# Antibody mutations against arsenate reductase

The target is arsenate reductase (glutaredoxin): MELEAVAKALKELGHPTRLSIYKSVVKAGYQGIAVGGLQEQLDIPGSTLSHHIASLASAGLISQRREGRTLYCVAEYQCLEGVIGFLQAECCADEKCQ

The starting antibody Fv, numbered sequentially along each chain: VH: EVQLEQSGAELMKPGASVKISCKATGYSITEDSIEWIKQRPGHSLEWIGEIDPKYGKTYYNEKVKGKVTFTADASSNTAYMQLSSLTSEDSAVYYCARFEYEDSYWGQGTTLTVSS VL: DIELTQSPATLSVTPGDSVSLSCRASQSISDDLHWYQQKSHESPRLLIKYASDRLSGIPSRFSGSGSGTDFTLSINSVETEDFGVYFCQQMYDTKITFGGGTKLDIK

The predicted pose of the binder on its target:
Amino acid sequence: MELEAVAKALKELGHPTRLSIYKSVVKAGYQGIAVGGLQEQLDIPGSTLSHHIASLASAGLISQRREGRTLYCVAEYQCLEGVIGFLQAECCADEKCQ
Amino acid sequence: EVQLEQSGAELMKPGASVKISCKATGYSITEDSIEWIKQRPGHSLEWIGEIDPKYGKTYYNEKVKGKVTFTADASSNTAYMQLSSLTSEDSAVYYCARFEYEDSYWGQGTTLTVSS
Amino acid sequence: DIELTQSPATLSVTPGDSVSLSCRASQSISDDLHWYQQKSHESPRLLIKYASDRLSGIPSRFSGSGSGTDFTLSINSVETEDFGVYFCQQMYDTKITFGGGTKLDIK
């Protein structure tokens, strides 16, 4: 992943509410979690939940899938792996080995 | 098209109660939350709270706890806000609104005047 | 509560002038700030979301900037239809709050 994309993802995750939402979506796996289920788990107003979901989606951290009348949030696991990989890459690379 | 139509202006006496309606068209109110906002003449907007009609959950600004009650009727696609024990401080325009990612949709406002 | 302080309270300008309206938050709210326009006897109209994202249909003379605590709404070459009151709104916190507004008046 490019530095700019990683920075945007980390910026959005740097909010406690958005981080909690993201963790719940990640735990749900590839089937995702219904937006109503997120609201129930987190006990936050639906309008602010929608606001934070949009912030996470703009960074590519989650996507939404509609099934009938239900809207699901699904984690973009490739993005998650990219962010983690970027932070881990070249760990201690400038340290001299003997 | 999404529209929110509010009930008409109310002229009320102190101590009375009033119920303001907000009828949605173009979508089902069970799809999203309805916000309620107060605006006194020449003042800013004040968030009163929200109802999630699907689950019947309500969230109130602590400043209005005990004064305001939100309800909704999915069969008529209408949300309601009831104000009790009216005082002159309750004189304002009240809006219902739907805040979503792409836009915000607002009712036309309901003017409440409380005077003796 | 997160307080939003808007300045100036009133700004008198001539059509064609360019202006900047300030909104300052009492704590960092990242870019979780929205701008509304309200003309006399009308409902508020959303202009800018997430500090800088102009909604479809909003004229390009409107722009938003800022992050953290300091935010600016800019109007390049004010037109007669732009007069009214402008509000900022934060959705960082679960309790939504609005700024006190800046009235844009004709000089």
């Amino acid at each position: 992943m490019e530095l700019e994309a990683v920075a945007k993802a980390l910026k959005e995750l740097g909010h406690p509410t958005r981080l909690s939402i993201y963790k719940s979506v990640v735990k749900a796996g590839y089937q995702g979690i219904a937006v109503g289920g997120l609201q129930e788990q987190l006990d936050i107003p639906g309008s602010t939940l929608s606001h934070h979901i949009a912030s996470l989606a703009s960074a590519g951290l989650i996507s939404q899938r509609r099934e009938g009348r239900t809207l699901y949030c699904v984690a973009e696991y490739q993005c998650l792996e990219g962010v983690i990989g970027f932070l881990q890459a070249e760990c201690c690379a400038d340290e001299k080995c003997q | 098209e999404v529209q929110l139509e509010q009930s008409g202006a109310e002229l009320m006496k102190p101590g009375a109660s009033v119920k303001i309606s907000c009828k949605a068209t173009g979508y089902s109110i069970t799809e999203d939350s309805i916000e309620w906002i107060k605006q006194r003449p020449g003042h800013s907007l004040e968030w009163i709270g929200e109802i999630d009609p699907k689950y019947g959950k309500t969230y109130y600004n602590e400043k209005v706890k005990g004064k305001v009650t939100f309800t909704a009727d999915a069969s008529s696609n209408t949300a309601y806000m009831q104000l009790s024990s009216l005082t002159s401080e309750d004189s304002a325009v009240y809006y219902c609104a739907r805040f979503e990612y792409e836009d915000s949709y607002w009712g036309q406002g309901t003017t409440l005047t409380v005077s003796s | 509560d997160i307080e939003l302080t808007q300045s100036p309270a009133t700004l008198s300008v001539t059509p064609g002038d360019s202006v900047s309206l300030s909104c300052r938050a009492s704590q960092s709210i990242s870019d979780d700030l929205h701008w509304y326009q309200q003309k006399s006897h009308e409902s508020p109209r959303l202009l800018i979301k997430y500090a800088s994202d102009r909604l479809s249909g909003i004229p390009s003379r409107f722009s938003g900037s800022g992050s953290g605590t300091d935010f600016t709404l800019s109007i390049n070459s004010v037109e007669t239809e732009d007069f009214g009151v402008y509000f900022c709104q934060q959705m960082y916190d679960t309790k939504i709050t609005f700024g006190g507004g800046t009235k844009l008046d004709i000089k």

All structures and changes in binding described here are computed predictions, not measurements.

## Trial 1: heavy-chain S33N/Y55F

Heavy-chain S33N/Y55F gives much lower predicted affinity. In the starting design, S33 in CDR-H1 grazes target G46 and S47, while Y55 in CDR-H2 rests against target G36. Asparagine adds bulk and phenylalanine removes a hydroxyl, but the variant cannot be placed reliably on the target, so the cause stays open.

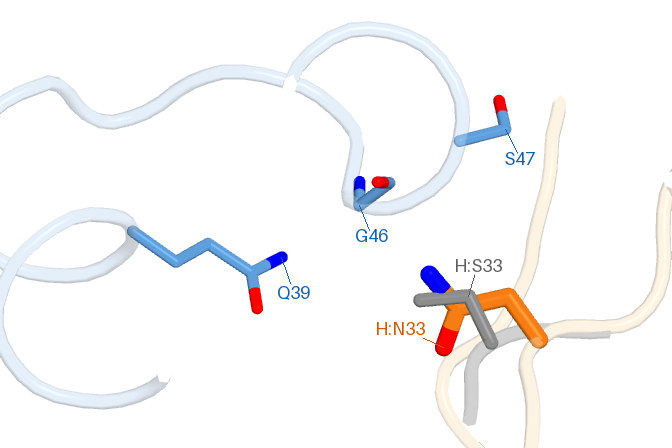
Heavy-chain S33N near target Q39, G46 and S47, with the old side chain gray, the new one orange and target residues blue. Each close-up shows one of several predicted models, with close polar atoms joined by dashes; the text counts only contacts that most of the models share.

## Trial 2: heavy-chain D32R / light-chain S30L

Predicted affinity falls sharply with heavy-chain D32R and light-chain S30L. Both original residues are peripheral, D32 brushing target S50, and S30 brushing target K11 and R18. The pair reverses a charge and puts a hydrophobic group beside basic residues. Either could be unfavorable, but there is no dependable model of the complex to tell.

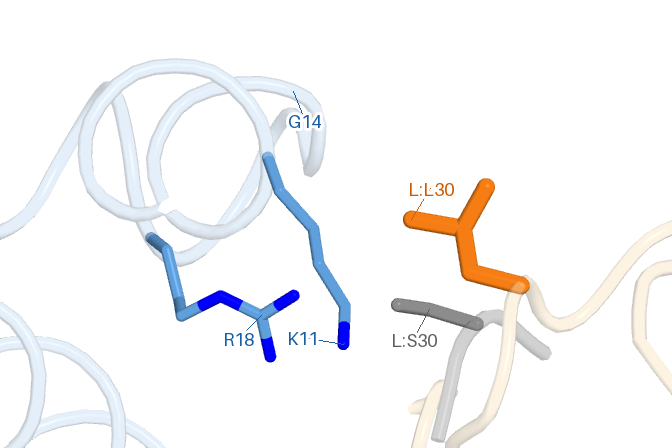
Light-chain S30L near target K11, G14 and R18.

## Trial 3: light-chain T94S

Light-chain T94S raises predicted affinity and becomes the best design so far. In CDR-L3, threonine lies against target I44 and P45, whereas serine keeps only the P45 contact. A lost contact does not itself explain a gain, though dropping the methyl group may let the loop settle more comfortably.

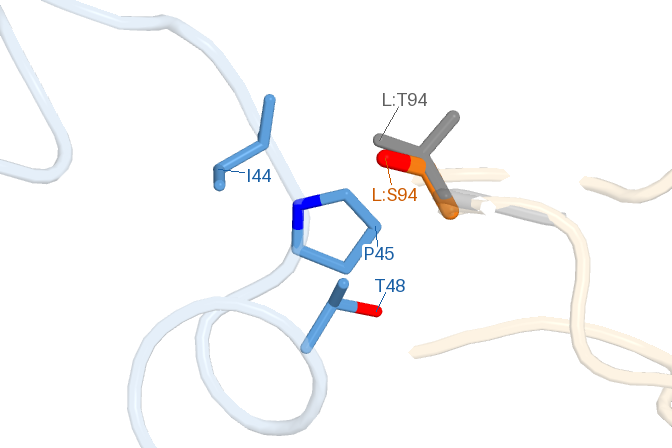
Light-chain T94S beside target I44, P45 and T48.

## Trial 4: light-chain Y50M

With light-chain Y50M, predicted affinity is much lower. This CDR-L2 tyrosine hydrogen-bonds to the backbone and side chain of target H51 and presses against H51 and A54. Methionine still meets H51 but loses the rest, suggesting that hydrophobic bulk cannot stand in for a ring bearing a hydroxyl.

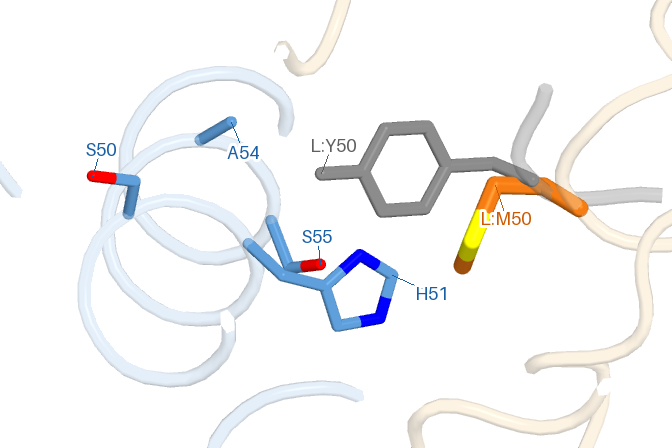
Light-chain Y50M with target S50, H51, A54 and S55.

## Trial 5: light-chain M91H/Y92K

Light-chain M91H/Y92K brings a large drop in predicted affinity. In CDR-L3, M91 nestles against target S47, T48 and H51, while Y92 lies against target H15 and hydrogen-bonds to it through its own backbone. More polar replacements may fit these surfaces poorly, although the variant's binding position is too uncertain to show it.

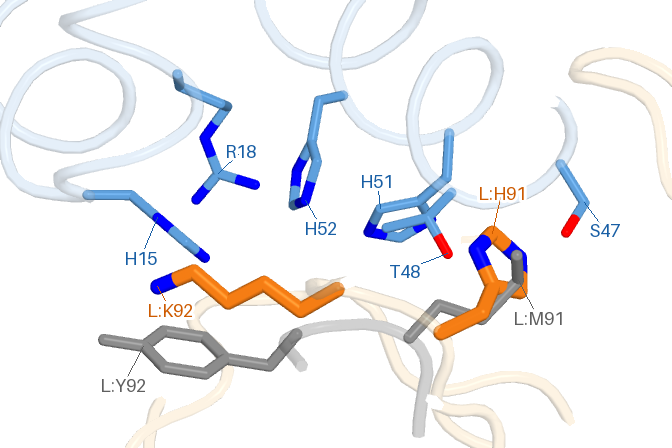
Light-chain M91H/Y92K, overlaid on the earlier design's pose, with target H15, R18, S47, T48, H51 and H52.

## Trial 6: heavy-chain E100D / light-chain H34N

Predicted affinity is higher with heavy-chain E100D and light-chain H34N, and both are carried forward. Position 100 in CDR-H3 has no lasting target contact before or after. In CDR-L1, N34 gives up the hydrogen bond from H34 to target H51, while elsewhere heavy-chain D52 gains one to target Q39. The shorter side chains may help indirectly, but their contributions cannot be separated.

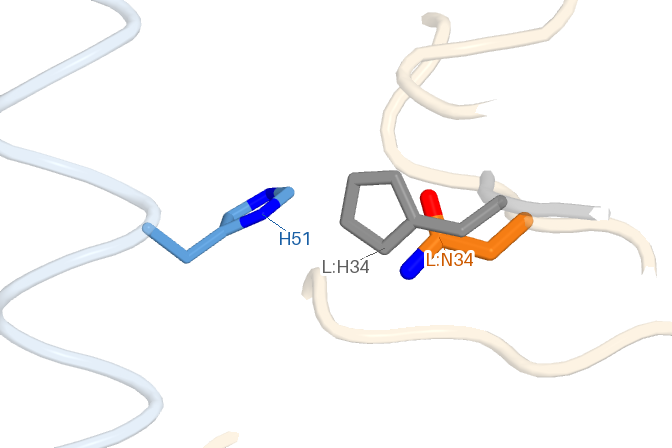
Light-chain H34N near target H51.

## Trial 7: light-chain D93M

Light-chain D93M leaves predicted affinity far lower. The CDR-L3 aspartate only skims target T48, and methionine skims T17 as well, but the neighbors rearrange. Light-chain D32, M91 and Y92 gain contacts with target H15, H52 and P16, respectively. Meanwhile, a light-chain Y50 hydrogen bond to target H51, the Y92 backbone bond to H15 and M91's contact with T48 disappear. The aspartate may help maintain the loop's shape.

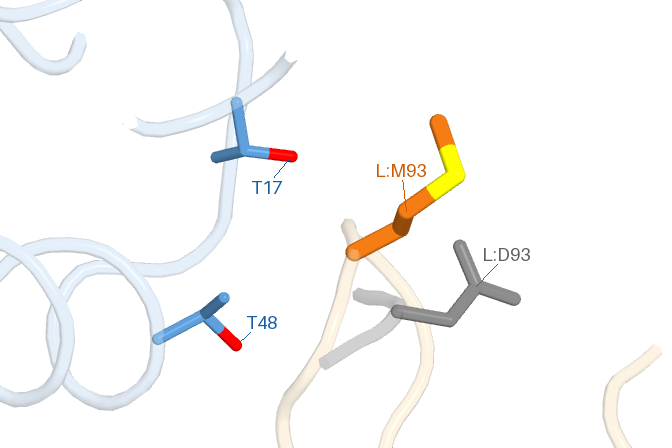
Light-chain D93M beside target T17 and T48.

## Trial 8: heavy-chain E50L / light-chain S94W

Combining heavy-chain E50L with light-chain S94W lowers predicted affinity greatly. E50 in CDR-H2 hydrogen-bonds to the backbone of target G46 and S47 and to the S47 side chain. Leucine cannot do this and keeps only the contact with target P45. W94 reaches target T48 as well as P45, while heavy-chain Y59 stops resting against target D43 and I44, and heavy-chain F99 leaves S47. Lost hydrogen bonds and crowding are both plausible causes.

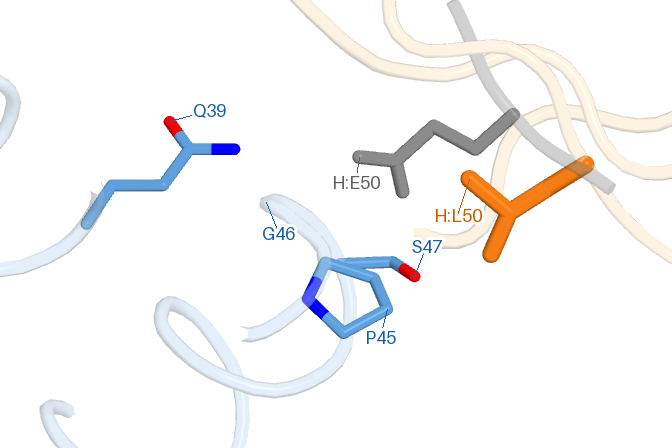
Heavy-chain E50L with target Q39, P45, G46 and S47.

## Trial 9: light-chain S94R

Predicted affinity is much lower with light-chain S94R. Arginine keeps the P45 contact and adds hydrogen bonds to the backbone of target L42 and D43, and the light-chain M91 and Y92 backbones bond to target H52. However, heavy-chain Y59 loses its hydrogen bond to D43, light-chain Y50 loses one to target H51, and M91 leaves target T48. Taken with threonine, serine and tryptophan, this suggests that position 94 suits a small residue.

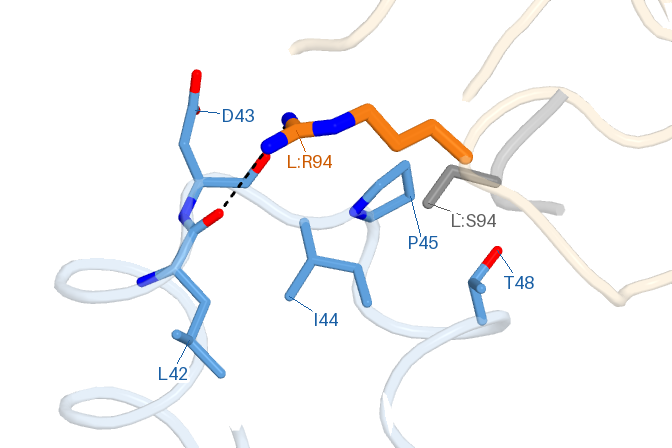
Light-chain S94R with target L42, D43, I44, P45 and T48.

## Trial 10: heavy-chain S33L

Heavy-chain S33L cuts predicted affinity steeply. Leucine sits firmly against target G46 and S47, which serine only grazes. Heavy-chain E35 and D52 lose their hydrogen bonds to target S47 and Q39, respectively, and heavy-chain Y55 leaves target G36. The added bulk seems to disrupt a closely fitted polar patch.

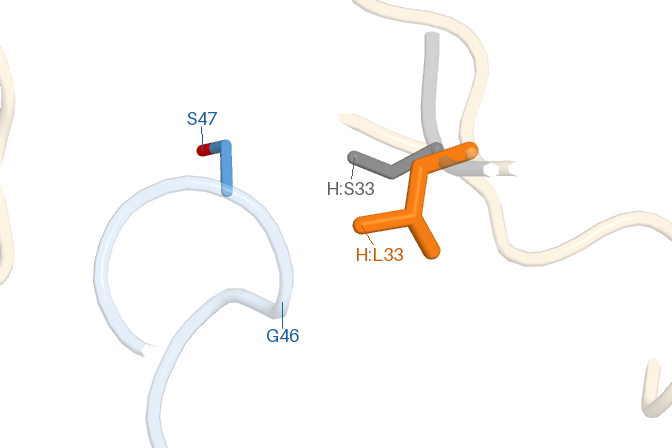
Heavy-chain S33L beside target G46 and S47.

## Trial 11: light-chain M91S/Y92H

For light-chain M91S/Y92H, predicted affinity is again far lower, and no trustworthy placement emerges. Serine is much shorter than the methionine that meets target S47, T48 and H51, and histidine offers target H15 a smaller ring. Lost surface contact is a reasonable guess, but neither mutation is tested alone.

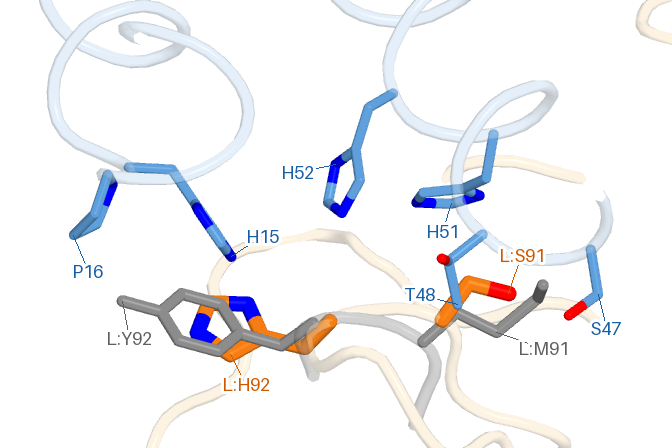
Light-chain M91S/Y92H with target H15, P16, S47, T48, H51 and H52.

## Trial 12: heavy-chain K54R

Heavy-chain K54R leaves predicted affinity essentially unchanged and is not kept. The CDR-H2 lysine has no persistent target contact, and arginine merely brushes target G46. Preserving the charge at the edge of the interface appears to matter little either way.

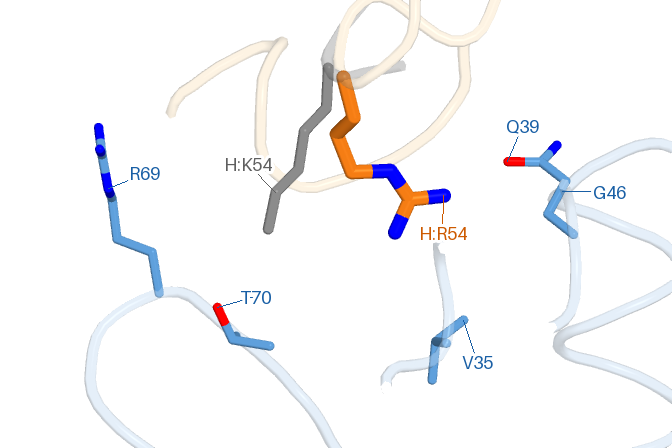
Heavy-chain K54R near target V35, Q39, G46, R69 and T70.

## Trial 13: heavy-chain D32S/E102G

Predicted affinity rises with heavy-chain D32S/E102G, making this the best design so far. Neither position contacts the target consistently, before or after. Yet heavy-chain Y101 in CDR-H3 now lies against target S50 and I53 and bonds to S50 through its backbone, while light-chain M91 and I96 lose contact with target T48. The neighboring glycine may free Y101 to move, or removing negative charge may help; the pair does not distinguish these ideas.

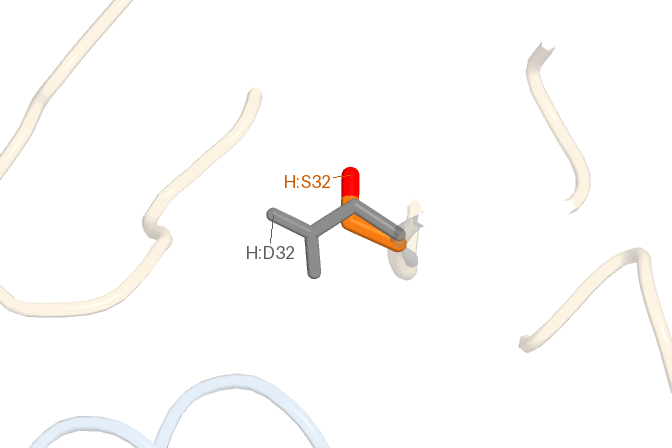
Heavy-chain D32S, with no target residue close enough to be drawn.

## Trial 14: light-chain S30E/Y92L

Light-chain S30E/Y92L results in much lower predicted affinity. Glutamate in CDR-L1 might complement target K11 and R18, which serine lightly touches, while leucine removes the ring that meets target H15. The complex cannot be modelled with confidence. Every variant replacing Y92 fares badly, though each also carries another mutation.

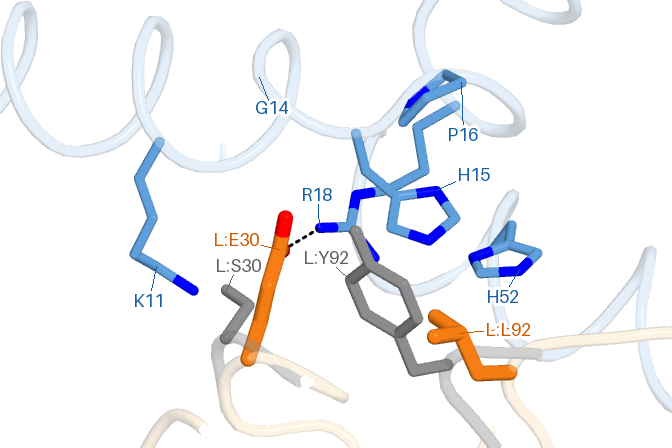
Light-chain S30E/Y92L with target K11, G14, H15, P16, R18 and H52.

## Trial 15: heavy-chain Y101G / light-chain I96L

Heavy-chain Y101G with light-chain I96L lowers predicted affinity. Y101 spreads across target S50, I53, A54, Q64 and L71 and hydrogen-bonds to Q64. Glycine retains only the backbone bond to S50, although heavy-chain D100 also gains a bond there. In CDR-L3, L96 skims target S47 and T48, where isoleucine skims only S47, and light-chain M91 loses its S47 contact. The missing ring is the likeliest cause, though it is not isolated.

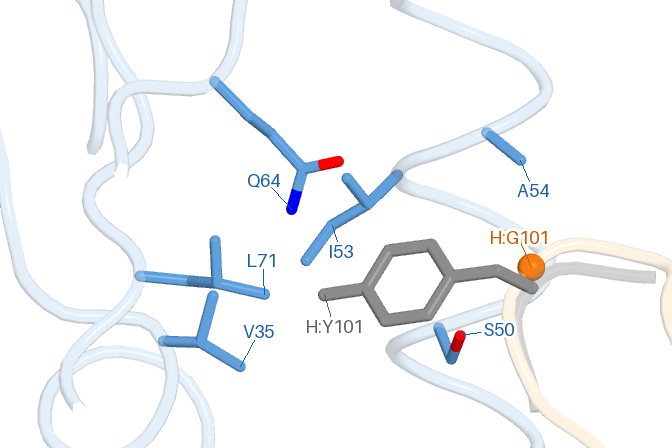
Heavy-chain Y101G with target V35, S50, I53, A54, Q64 and L71.

## The final design

The best design overall comes from trial 13 and carries heavy-chain D32S/E100D/E102G and light-chain H34N/T94S. Its predicted affinity is much higher than that of the starting design, and its interface is modelled with confidence.

Final sequences: VH: EVQLEQSGAELMKPGASVKISCKATGYSITESSIEWIKQRPGHSLEWIGEIDPKYGKTYYNEKVKGKVTFTADASSNTAYMQLSSLTSEDSAVYYCARFDYGDSYWGQGTTLTVSS VL: DIELTQSPATLSVTPGDSVSLSCRASQSISDDLNWYQQKSHESPRLLIKYASDRLSGIPSRFSGSGSGTDFTLSINSVETEDFGVYFCQQMYDSKITFGGGTKLDIK

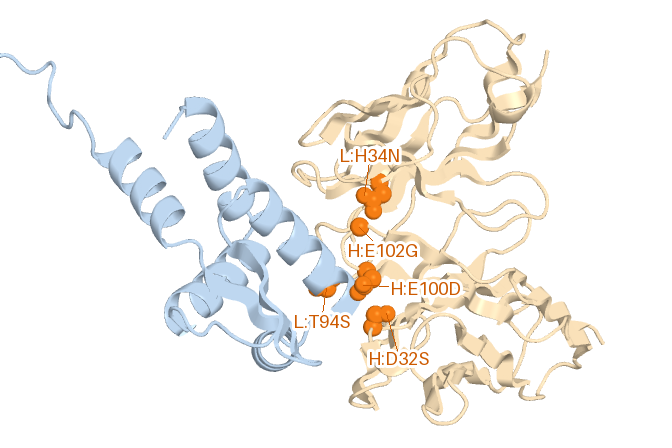
The final complex, with the target pale blue, the antibody pale orange and side chains that differ from the start as orange spheres.

## What this target wants

Around target D43 to S47, the predictions favor polar partners: heavy-chain E35 and E50 to hydrogen-bond with S47, K57 to form a salt bridge with D43, and Y59 to cover D43 to P45. Small residues at heavy-chain 33 and light-chain 94 appear to leave room for this network.

Along the following helix, they favor tyrosine at light-chain 50 to bond with target H51, methionine at light-chain 91 against S47 and H51, and tyrosine at heavy-chain 101 over I53, A54 and L71. Light-chain Y92 covers target H15, while the acidic light-chain D31 and D32 pair with target K11 and R18.

The predicted gains all come from smaller side chains with little or no direct role in the final interface. The models argue against replacing hydrogen-bonding residues or light-chain D93 with hydrophobic ones, and against adding bulk that wins new contacts at the expense of established ones.